User: How does a binder hold a patch where leucine and methionine side chains lie among glutamate, arginines and histidines? It has to cover greasy surface while leaving the polar groups with partners or access to water. My target is a hydrogenase maturation protease from Betaproteobacteria, and my binder is a nanobody.

Target: MHVVVIAVGNDARGDDALGPMLLTRVTEAGFTGVKTQLEFQLQVEHALDLAGADLVLFIDAAHGLRHPCELQELEPARATPAFSHALAPEAVLAVLEQLEGHAPPSFQLSVRGERFGLGEALSPLAEEAFDHAWELLATLLSAPGLLAWRRLAGMHRH

Starting nanobody: DVQLVESGGGLVQPGGSLRLSCAASGFTFSDYDMGWFRQAPGKEREFIGTIFPKTGLPWYAVSEKGRFTISRDNSKNTLYLQMNSLRPEDTAVYYCARVDFSSYDFAYNYWGQGTLVTVSS

This is the structural model for those sequences.
């Protein structure tokens, strides 16, 4: 099982550090078959980093989440995106699908952040969200499998 | 040996509330995902939700409409299910489980014996 985990974020910008911090925890835990990658922004060339993966997980901080974290399965975007901009994960998957005829099953872990200013510390809201997101992330990576990840992505909070 | 013992089932009127408990033993409770399932007569066993061990983060099956709350007390090795606004279709045997997410059909769960909840007008 080859799992690629890509965190997107800038640890100098408040709660945007959530992705980088979670990825550090993944690296420290040493999950078998997990390749980690940290990016400030997704770009078209990152599609090649996903080739040959059995599962892909994107980790990103998000403003406006109702819950501490959310997990969702992704689909490749319908249209080819402009290559001169930062891309959403769905756009990166669409590029890979265009190049190889398919994209690996892919998921996004969105983690609740509140403030994203340069030089800001992690907010109390984001500290709580980190703990919740880590617990879900560790569950996903301890026994990775497509059907197990689909189950977890189908669950919700009230 | 892993043991899970449910309690708190019984007869309740529609619109009523009930709290189920599950006493766990034979493993380090605070290290494991726990969850609730139910099986109505003539139906397959249905996942209700799970709760993670460290943060107490509950997650619910898509079919759950916000009437049930899962909680745990790691100091008492006890899992809870609070059920509100009960309806006749909630009538089922309710099962406590130590949840293993590595199998989609939960083949590696440990199960309690179940407690019967009857919602009757």
């Amino acid at each position: 099982m080859h799992v690629v985990v890509i965190a997107v974020g800038n640890d100098a910008r408040g709660d945007d550090a959530l992705g980088p911090m979670l990825l550090t925890r993944v690296t420290e835990a040493g999950f078998t078959g997990v390749k980690t990658q940290l990016e400030f922004q997704l770009q078209v060339e990152h599609a090649l980093d996903l080739a040959g993966a059995d599962l892909v997980l994107f980790i990103d901080a998000a403003h406006g989440l109702r819950h501490p974290c959310e997990l969702q399965e992704l689909e490749p975007a319908r249209a080819t995106p402009a290559f001169s901009h930062a891309l959403a994960p769905e756009a990166v998957l669409a590029v890979l699908e265009q190049l190889e005829g398919h994209a690996p099953p892919s998921f996004q872990l969105s983690v609740r952040g509140e403030r994203f200013g340069l030089g800001e510390a992690l907010s109390p809201l984001a500290e709580e969200a980190f703990d919740h997101a880590w617990e879900l992330l560790a569950t996903l990576l301890s026994a990775p499998g497509l059907l197990a990840w689909r189950r977890l992505a189908g669950m919700h909070r009230h | 040996d892993v043991q899970l013992v449910e309690s708190g089932g019984g007869l309740v009127q529609p619109g009523g509330s009930l709290r189920l408990s599950c006493a766990a033993s034979g493993f380090t409770f605070s290290d494991y995902d726990m969850g609730w399932f139910r099986q109505a007569p003539g139906k397959e066993r249905e996942f209700i939700g799970t709760i993670f061990p460290k943060t107490g983060l509950p997650w619910y099956a898509v079919s759950e409409k916000g009437r049930f709350t899962i909680s745990r007390d790691n100091s008492k090795n006890t899992l809870y299910l609070q059920m509100n606004s009960l309806r006749p279709e909630d009538t089922a045997v309710y099962y406590c489980a130590r949840v293993d997410f590595s199998s989609y059909d939960f083949a590696y769960n440990y199960w309690g014996q179940g407690t019967l909840v009857t919602v009757s007008s």

Reply: The site spans helices near the target's C-terminus and the tail that follows, and the nanobody meets it with CDR2, CDR3 and some framework. All structures and binding outcomes here are computed predictions, and none has been measured. Residues are numbered sequentially along each chain, without an antibody numbering scheme.

User: What does L57F do?

Reply: Leu57, in the binder's CDR2, rests against the target's His132 and Arg157. The mutant ranks better and becomes the best design so far. Phe57 keeps both partners, and its flat ring probably suits their planar side chains. Elsewhere, binder Ser103 gains a backbone hydrogen bond to target Arg151, binder Tyr104 loses its contacts with that arginine, and binder Trp59 leaves target Leu136.

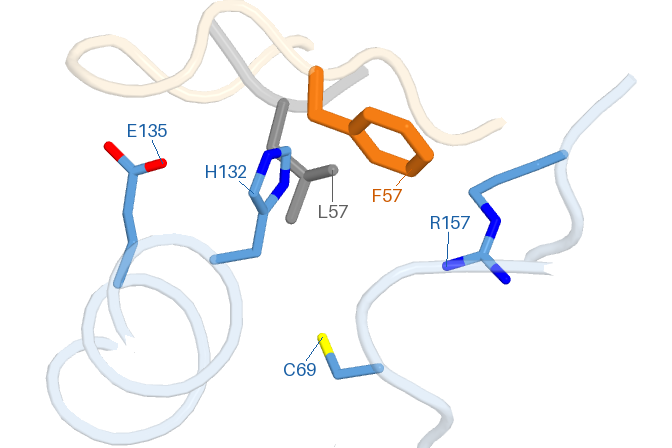
L57F is shown near target Cys69, His132, Glu135 and Arg157, with the old side chain gray, the new one orange and target residues blue. Throughout, dashed lines are the polar contacts of just the one model drawn; the discussion ignores those that don't recur across predictions.

User: With Phe57 in place, what about T55E?

Reply: Thr55 in CDR2 touches the target's Asp131, His132 and Glu135, hydrogen bonding to Glu135 through both backbone and side chain. Glutamate ranks far worse, and no reliable binding pose emerges. It removes the hydroxyl and puts a negative charge beside two acids, so repulsion is a likely cause.

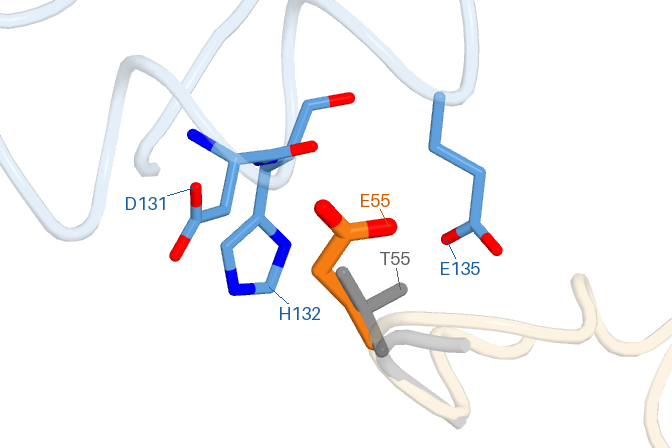
T55E is laid onto the earlier pose beside target Asp131, His132 and Glu135.

User: How does F101Y+F106Y fare?

Reply: Both sit in CDR3, Phe101 against the target's Leu152 and Met155, and Phe106 against its Arg151. The pair ranks lower. The nanobody adopts a different pose, in which its Tyr101 meets target His132 and its Tyr106 has no consistent partner. The added hydroxyls may fit the original arrangement poorly, though this mutant cannot separate their effects.

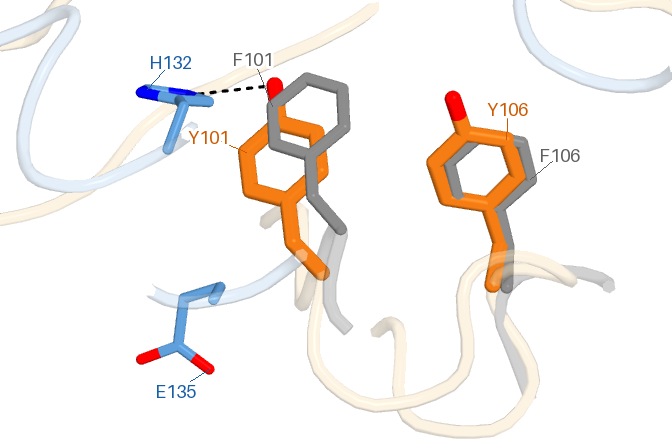
F101Y+F106Y is shown near target His132 and Glu135, with the old binder laid onto the new pose.

User: And F52W+W59V?

Reply: In CDR2, Phe52 lies against target Glu135 and Leu136, while Trp59 covers target Met155 and His156. This mutant ranks far lower and cannot be placed with confidence. The larger ring at 52 could crowd the helix, the small valine could leave the tail uncovered, or both.

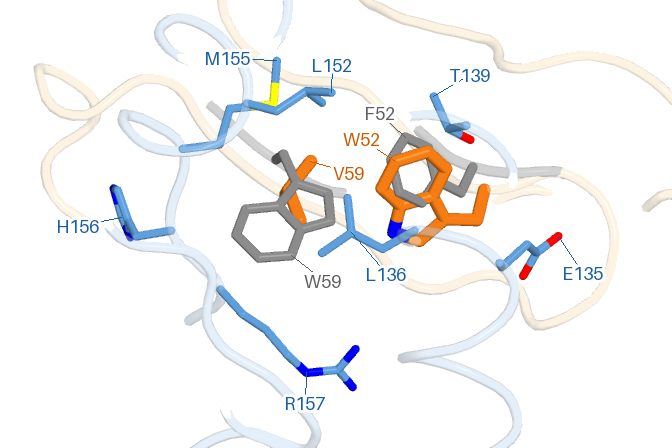
F52W+W59V appears with target Glu135, Leu136, Thr139, Leu152, Met155, His156 and Arg157.

User: What happens with F101Y alone?

Reply: This changes only the binder ring that touches target Leu152 and Met155. It ranks far worse, with no dependable pose. Burying a hydroxyl against those nonpolar side chains is probably costly. The contacts do not explain why the drop is smaller when F106Y accompanies it.

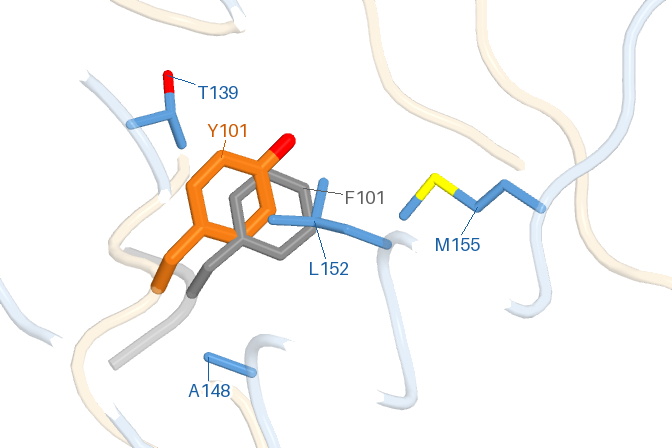
F101Y is laid onto the earlier pose among target Thr139, Ala148, Leu152 and Met155.

User: What about Y104E?

Reply: Tyr104 in CDR3 leans on target Leu147. The substitution ranks higher, so it joins L57F in the best design so far. Glu104 still touches Leu147 and adds a backbone hydrogen bond to target Arg151, while binder Trp59 regains target Leu136. A negative charge near the arginine may help, although no salt bridge is predicted.

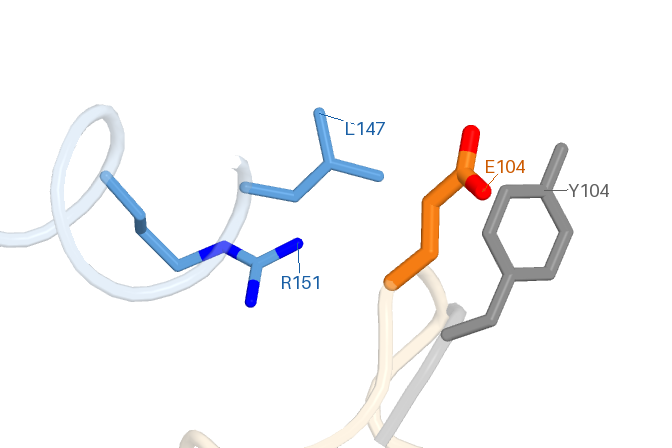
Y104E is shown beside target Leu147 and Arg151.

User: On that background, how does F52N do?

Reply: Binder Phe52 now contacts the target's Glu135, Leu136 and Leu152. Asparagine ranks far lower, leaving the pose uncertain. A short polar amide presumably cannot replace a ring that covers two leucines.

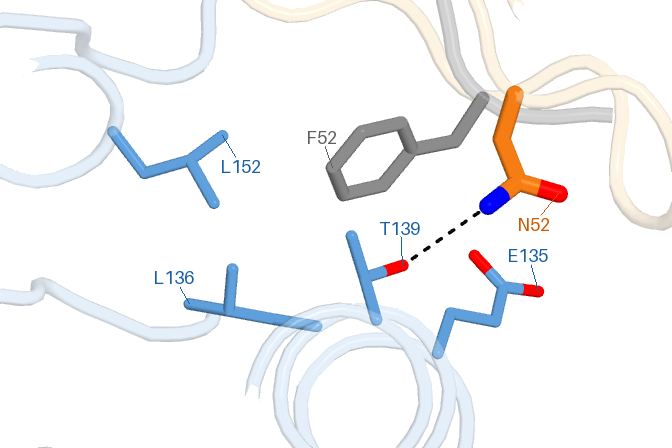
F52N appears among target Glu135, Leu136, Thr139 and Leu152.

User: And F52Y?

Reply: This adds a hydroxyl to the same ring, which lies against the target's glutamate and two leucines. The mutant also ranks far worse and lacks a convincing pose. Taken with asparagine, that suggests the position needs a nonpolar side chain that fits closely, and being aromatic is not enough.

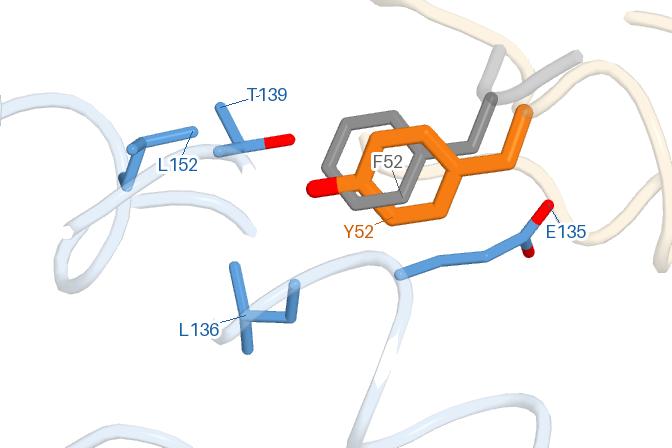
F52Y is shown with target Glu135, Leu136, Thr139 and Leu152.

User: What comes of F57E+F101T?

Reply: Binder Phe57 touches target Pro68, His132 and Arg157, and binder Phe101 touches target Leu152 and Met155. Together the substitutions rank far lower, and the complex has no trustworthy arrangement. Losing a ring from each loop probably removes too much nonpolar surface, but neither change can be blamed individually.

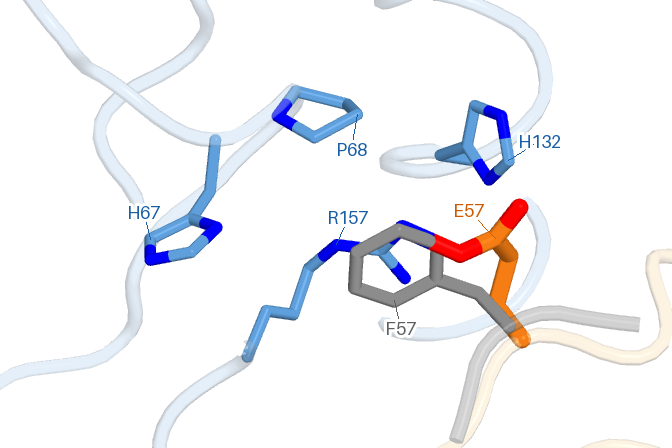
The F57E substitution is drawn with target His67, Pro68, His132 and Arg157.

User: How about F52Y+S103A?

Reply: Binder Phe52 sits against target Glu135, Leu136 and Leu152, while Ser103 in CDR3 makes a backbone hydrogen bond to target Arg151. The combination ranks far worse, without a reliable pose. F52Y does that by itself, so little can be learned about alanine at 103.

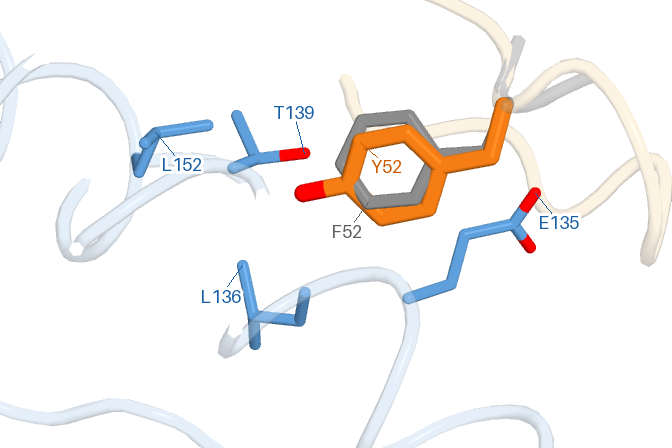
The F52Y substitution is drawn beside target Glu135, Leu136, Thr139 and Leu152.

User: What does F106K do?

Reply: The binder's Phe106 lies against target Arg151. With lysine there, the design ranks far lower. Lys106 only grazes the arginine. An aromatic face can interact favorably with a guanidinium group, whereas a second positive charge is likely to be repelled.

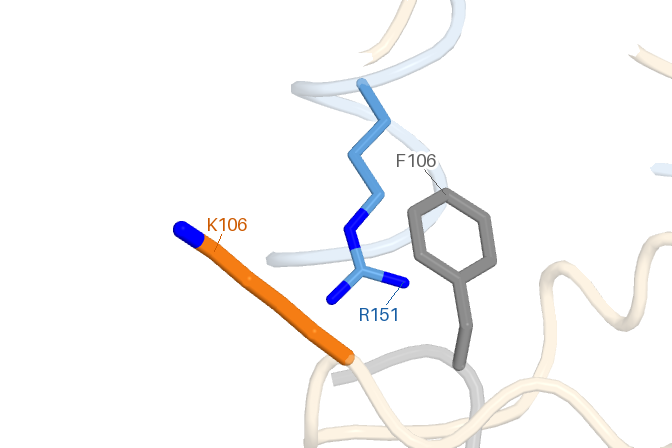
F106K is shown next to target Arg151.

User: And F57G?

Reply: This removes the binder ring that meets target Pro68, His132 and Arg157. It ranks worse. Gly57 hardly reaches Arg157, and binder Phe101 loses target Met155. Given that phenylalanine also outranks leucine, a broad side chain seems useful here, and glycine may loosen the loop as well.

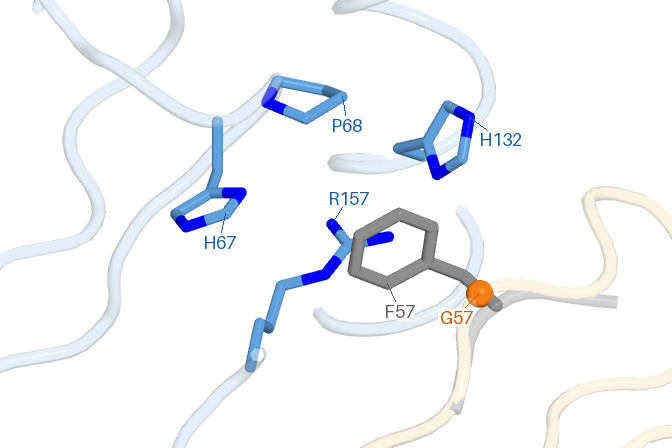
F57G appears with target His67, Pro68, His132 and Arg157.

User: Where does E104W land?

Reply: Binder Glu104 touches target Leu147 and forms a backbone hydrogen bond to target Arg151. Tryptophan ranks lower, although it keeps both interactions. Nearby, binder Phe101 trades target Met155 for Thr139, and binder Ser103 loses its bond to Arg151. Since glutamate outranks both tyrosine and tryptophan, its charge or smaller size may suit this stretch of CDR3.

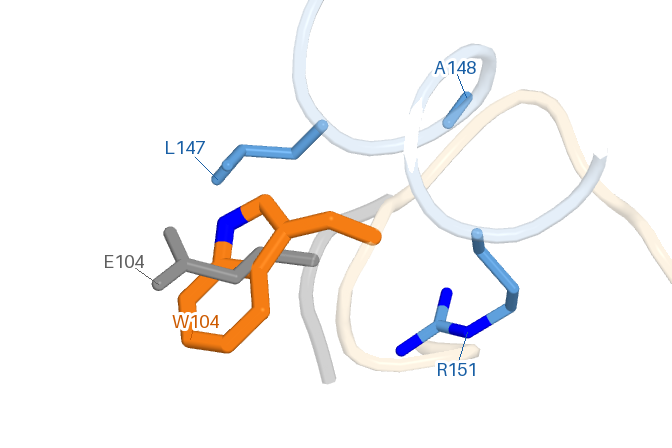
E104W is shown with target Leu147, Ala148 and Arg151.

User: What about T50V+K54D?

Reply: Both positions are in CDR2. Thr50 touches target Met155, while Lys54 lies along target Glu135 and makes a backbone hydrogen bond to it. The mutant ranks far worse, with no credible pose. Reversing the charge beside Glu135 is a plausible cause, but the pair alone cannot establish that.

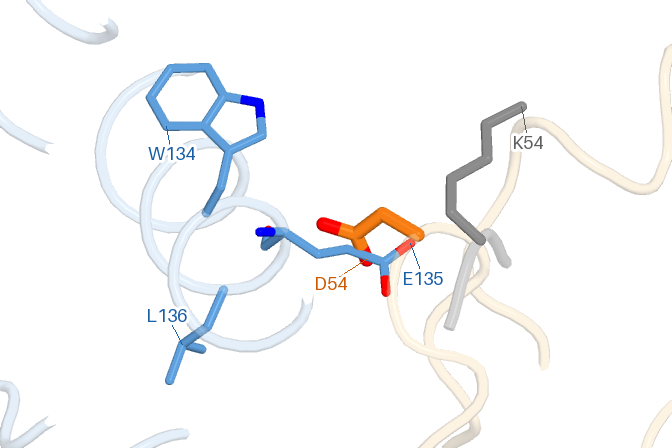
The K54D substitution is laid onto the earlier pose near target Trp134, Glu135 and Leu136.

User: And K54D by itself?

Reply: Only the binder lysine next to target Glu135 changes. This too ranks far lower and leaves the placement unresolved. K54D is thus enough to account for the previous result, and valine at 50 remains unjudged. As with T55E, an acid in this turn probably repels Glu135.

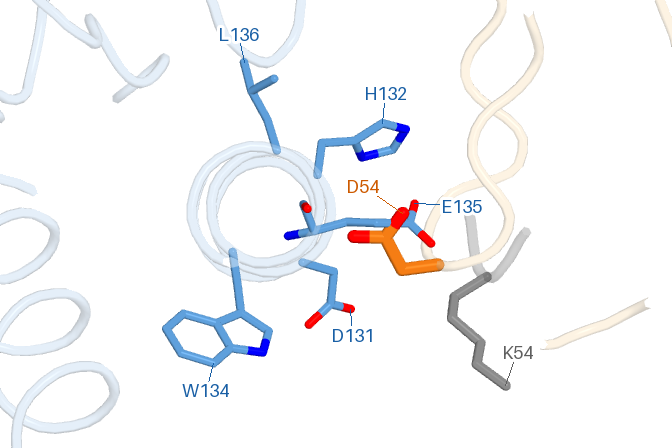
K54D is laid onto the earlier pose beside target Asp131, His132, Trp134, Glu135 and Leu136.

User: How does F101E compare?

Reply: Binder Phe101 covers target Leu152 and Met155. Glutamate ranks far worse, and no pose is well supported. Although target Arg151 is close, the cost of stripping water from a carboxylate on this greasy patch probably outweighs any attraction.

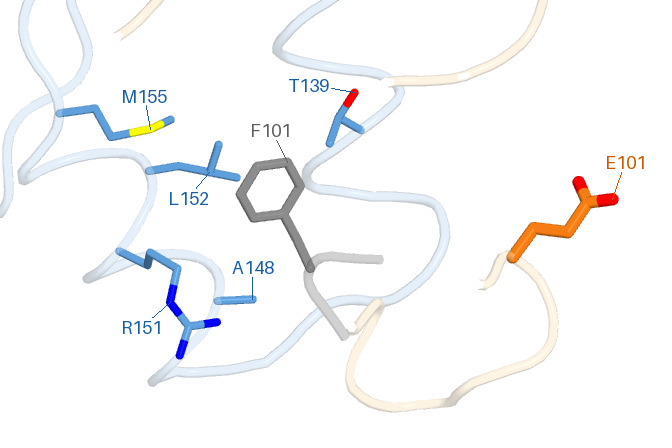
F101E is laid onto the earlier pose among target Thr139, Ala148, Arg151, Leu152 and Met155.

User: What happens with F52Y+F106L?

Reply: Binder Phe52 meets target Glu135, Leu136 and Leu152, and binder Phe106 meets target Arg151. The pair ranks far lower, with its binding geometry uncertain. Leucine at 106 does not rescue F52Y, and its own effect stays unknown.

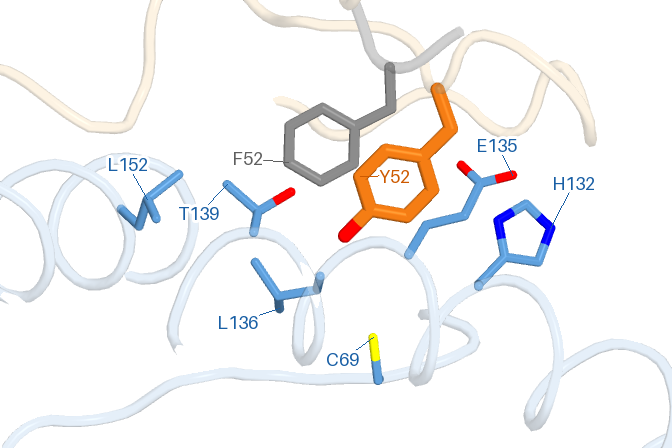
The F52Y substitution appears with target Cys69, His132, Glu135, Leu136, Thr139 and Leu152.

User: And T50F+W59Y?

Reply: Binder Thr50 touches target Met155, and binder Trp59 spans target Cys69, Leu136, Met155 and Arg157. This mutant ranks far better and becomes the best design so far. Phe50 reaches the target's Leu152 as well as Met155, while Tyr59 keeps Met155 and Arg157. Binder Phe52 and Phe101 both gain target Thr139, Phe101 adds target Ala148, and binder Glu104 lets go of target Leu147. The new ring probably fills space over the hydrophobic patch, with the smaller ring at 59 making room, but neither substitution appears alone, so the credit belongs to the pair.

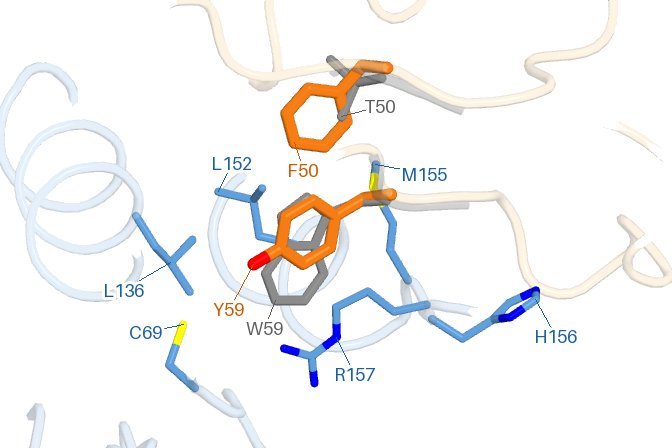
T50F+W59Y is shown with target Cys69, Leu136, Leu152, Met155, His156 and Arg157.

User: Which design ranks highest overall?

Reply: The one carrying T50F+L57F+W59Y+Y104E. It ranks far better than the starting nanobody, and its interface is predicted with confidence.

Its sequence: DVQLVESGGGLVQPGGSLRLSCAASGFTFSDYDMGWFRQAPGKEREFIGFIFPKTGFPYYAVSEKGRFTISRDNSKNTLYLQMNSLRPEDTAVYYCARVDFSSEDFAYNYWGQGTLVTVSS

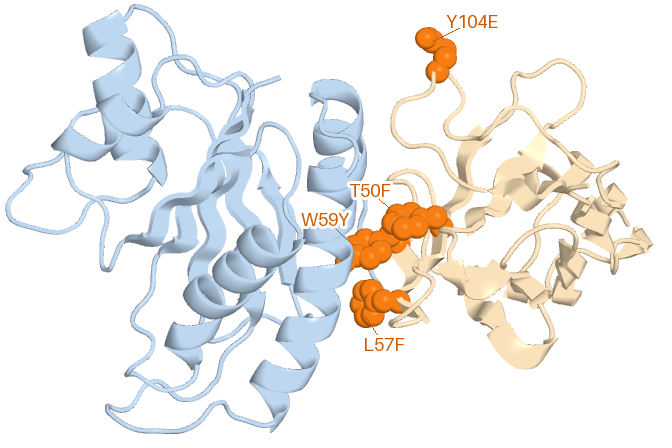
The whole complex is shown with the target pale blue, the binder pale orange and the side chains that differ from the start as orange spheres.

User: So what does this target want from a binder?

Reply: The predictions favor an aromatic cluster over the target's Leu136, Thr139, Leu152 and Met155. Binder Phe52 and Phe101 are central, and even an added hydroxyl on either ranks far worse. The binder's Phe50 and Tyr59, taken together, extend that cluster beside framework Phe47, while Phe57 offers a broad face to target Pro68, His132 and Arg157.

Around this core, they favor polar partners that suit the local charge. Target Glu135 takes hydrogen bonds from binder Lys54 and Thr55. Target Arg151 is held by backbone hydrogen bonds with binder residues 101, 103 and 104 and by the ring of Phe106, with glutamate preferred over large aromatics at 104. The binder's framework residues Tyr60, Ala61 and Glu64 hydrogen bond to target His156 in the model, though no mutant tests them.

For stronger predicted binding, avoid acids at binder positions 54 and 55, lysine at 106, a missing side chain at 57, and polar groups at 52 or 101.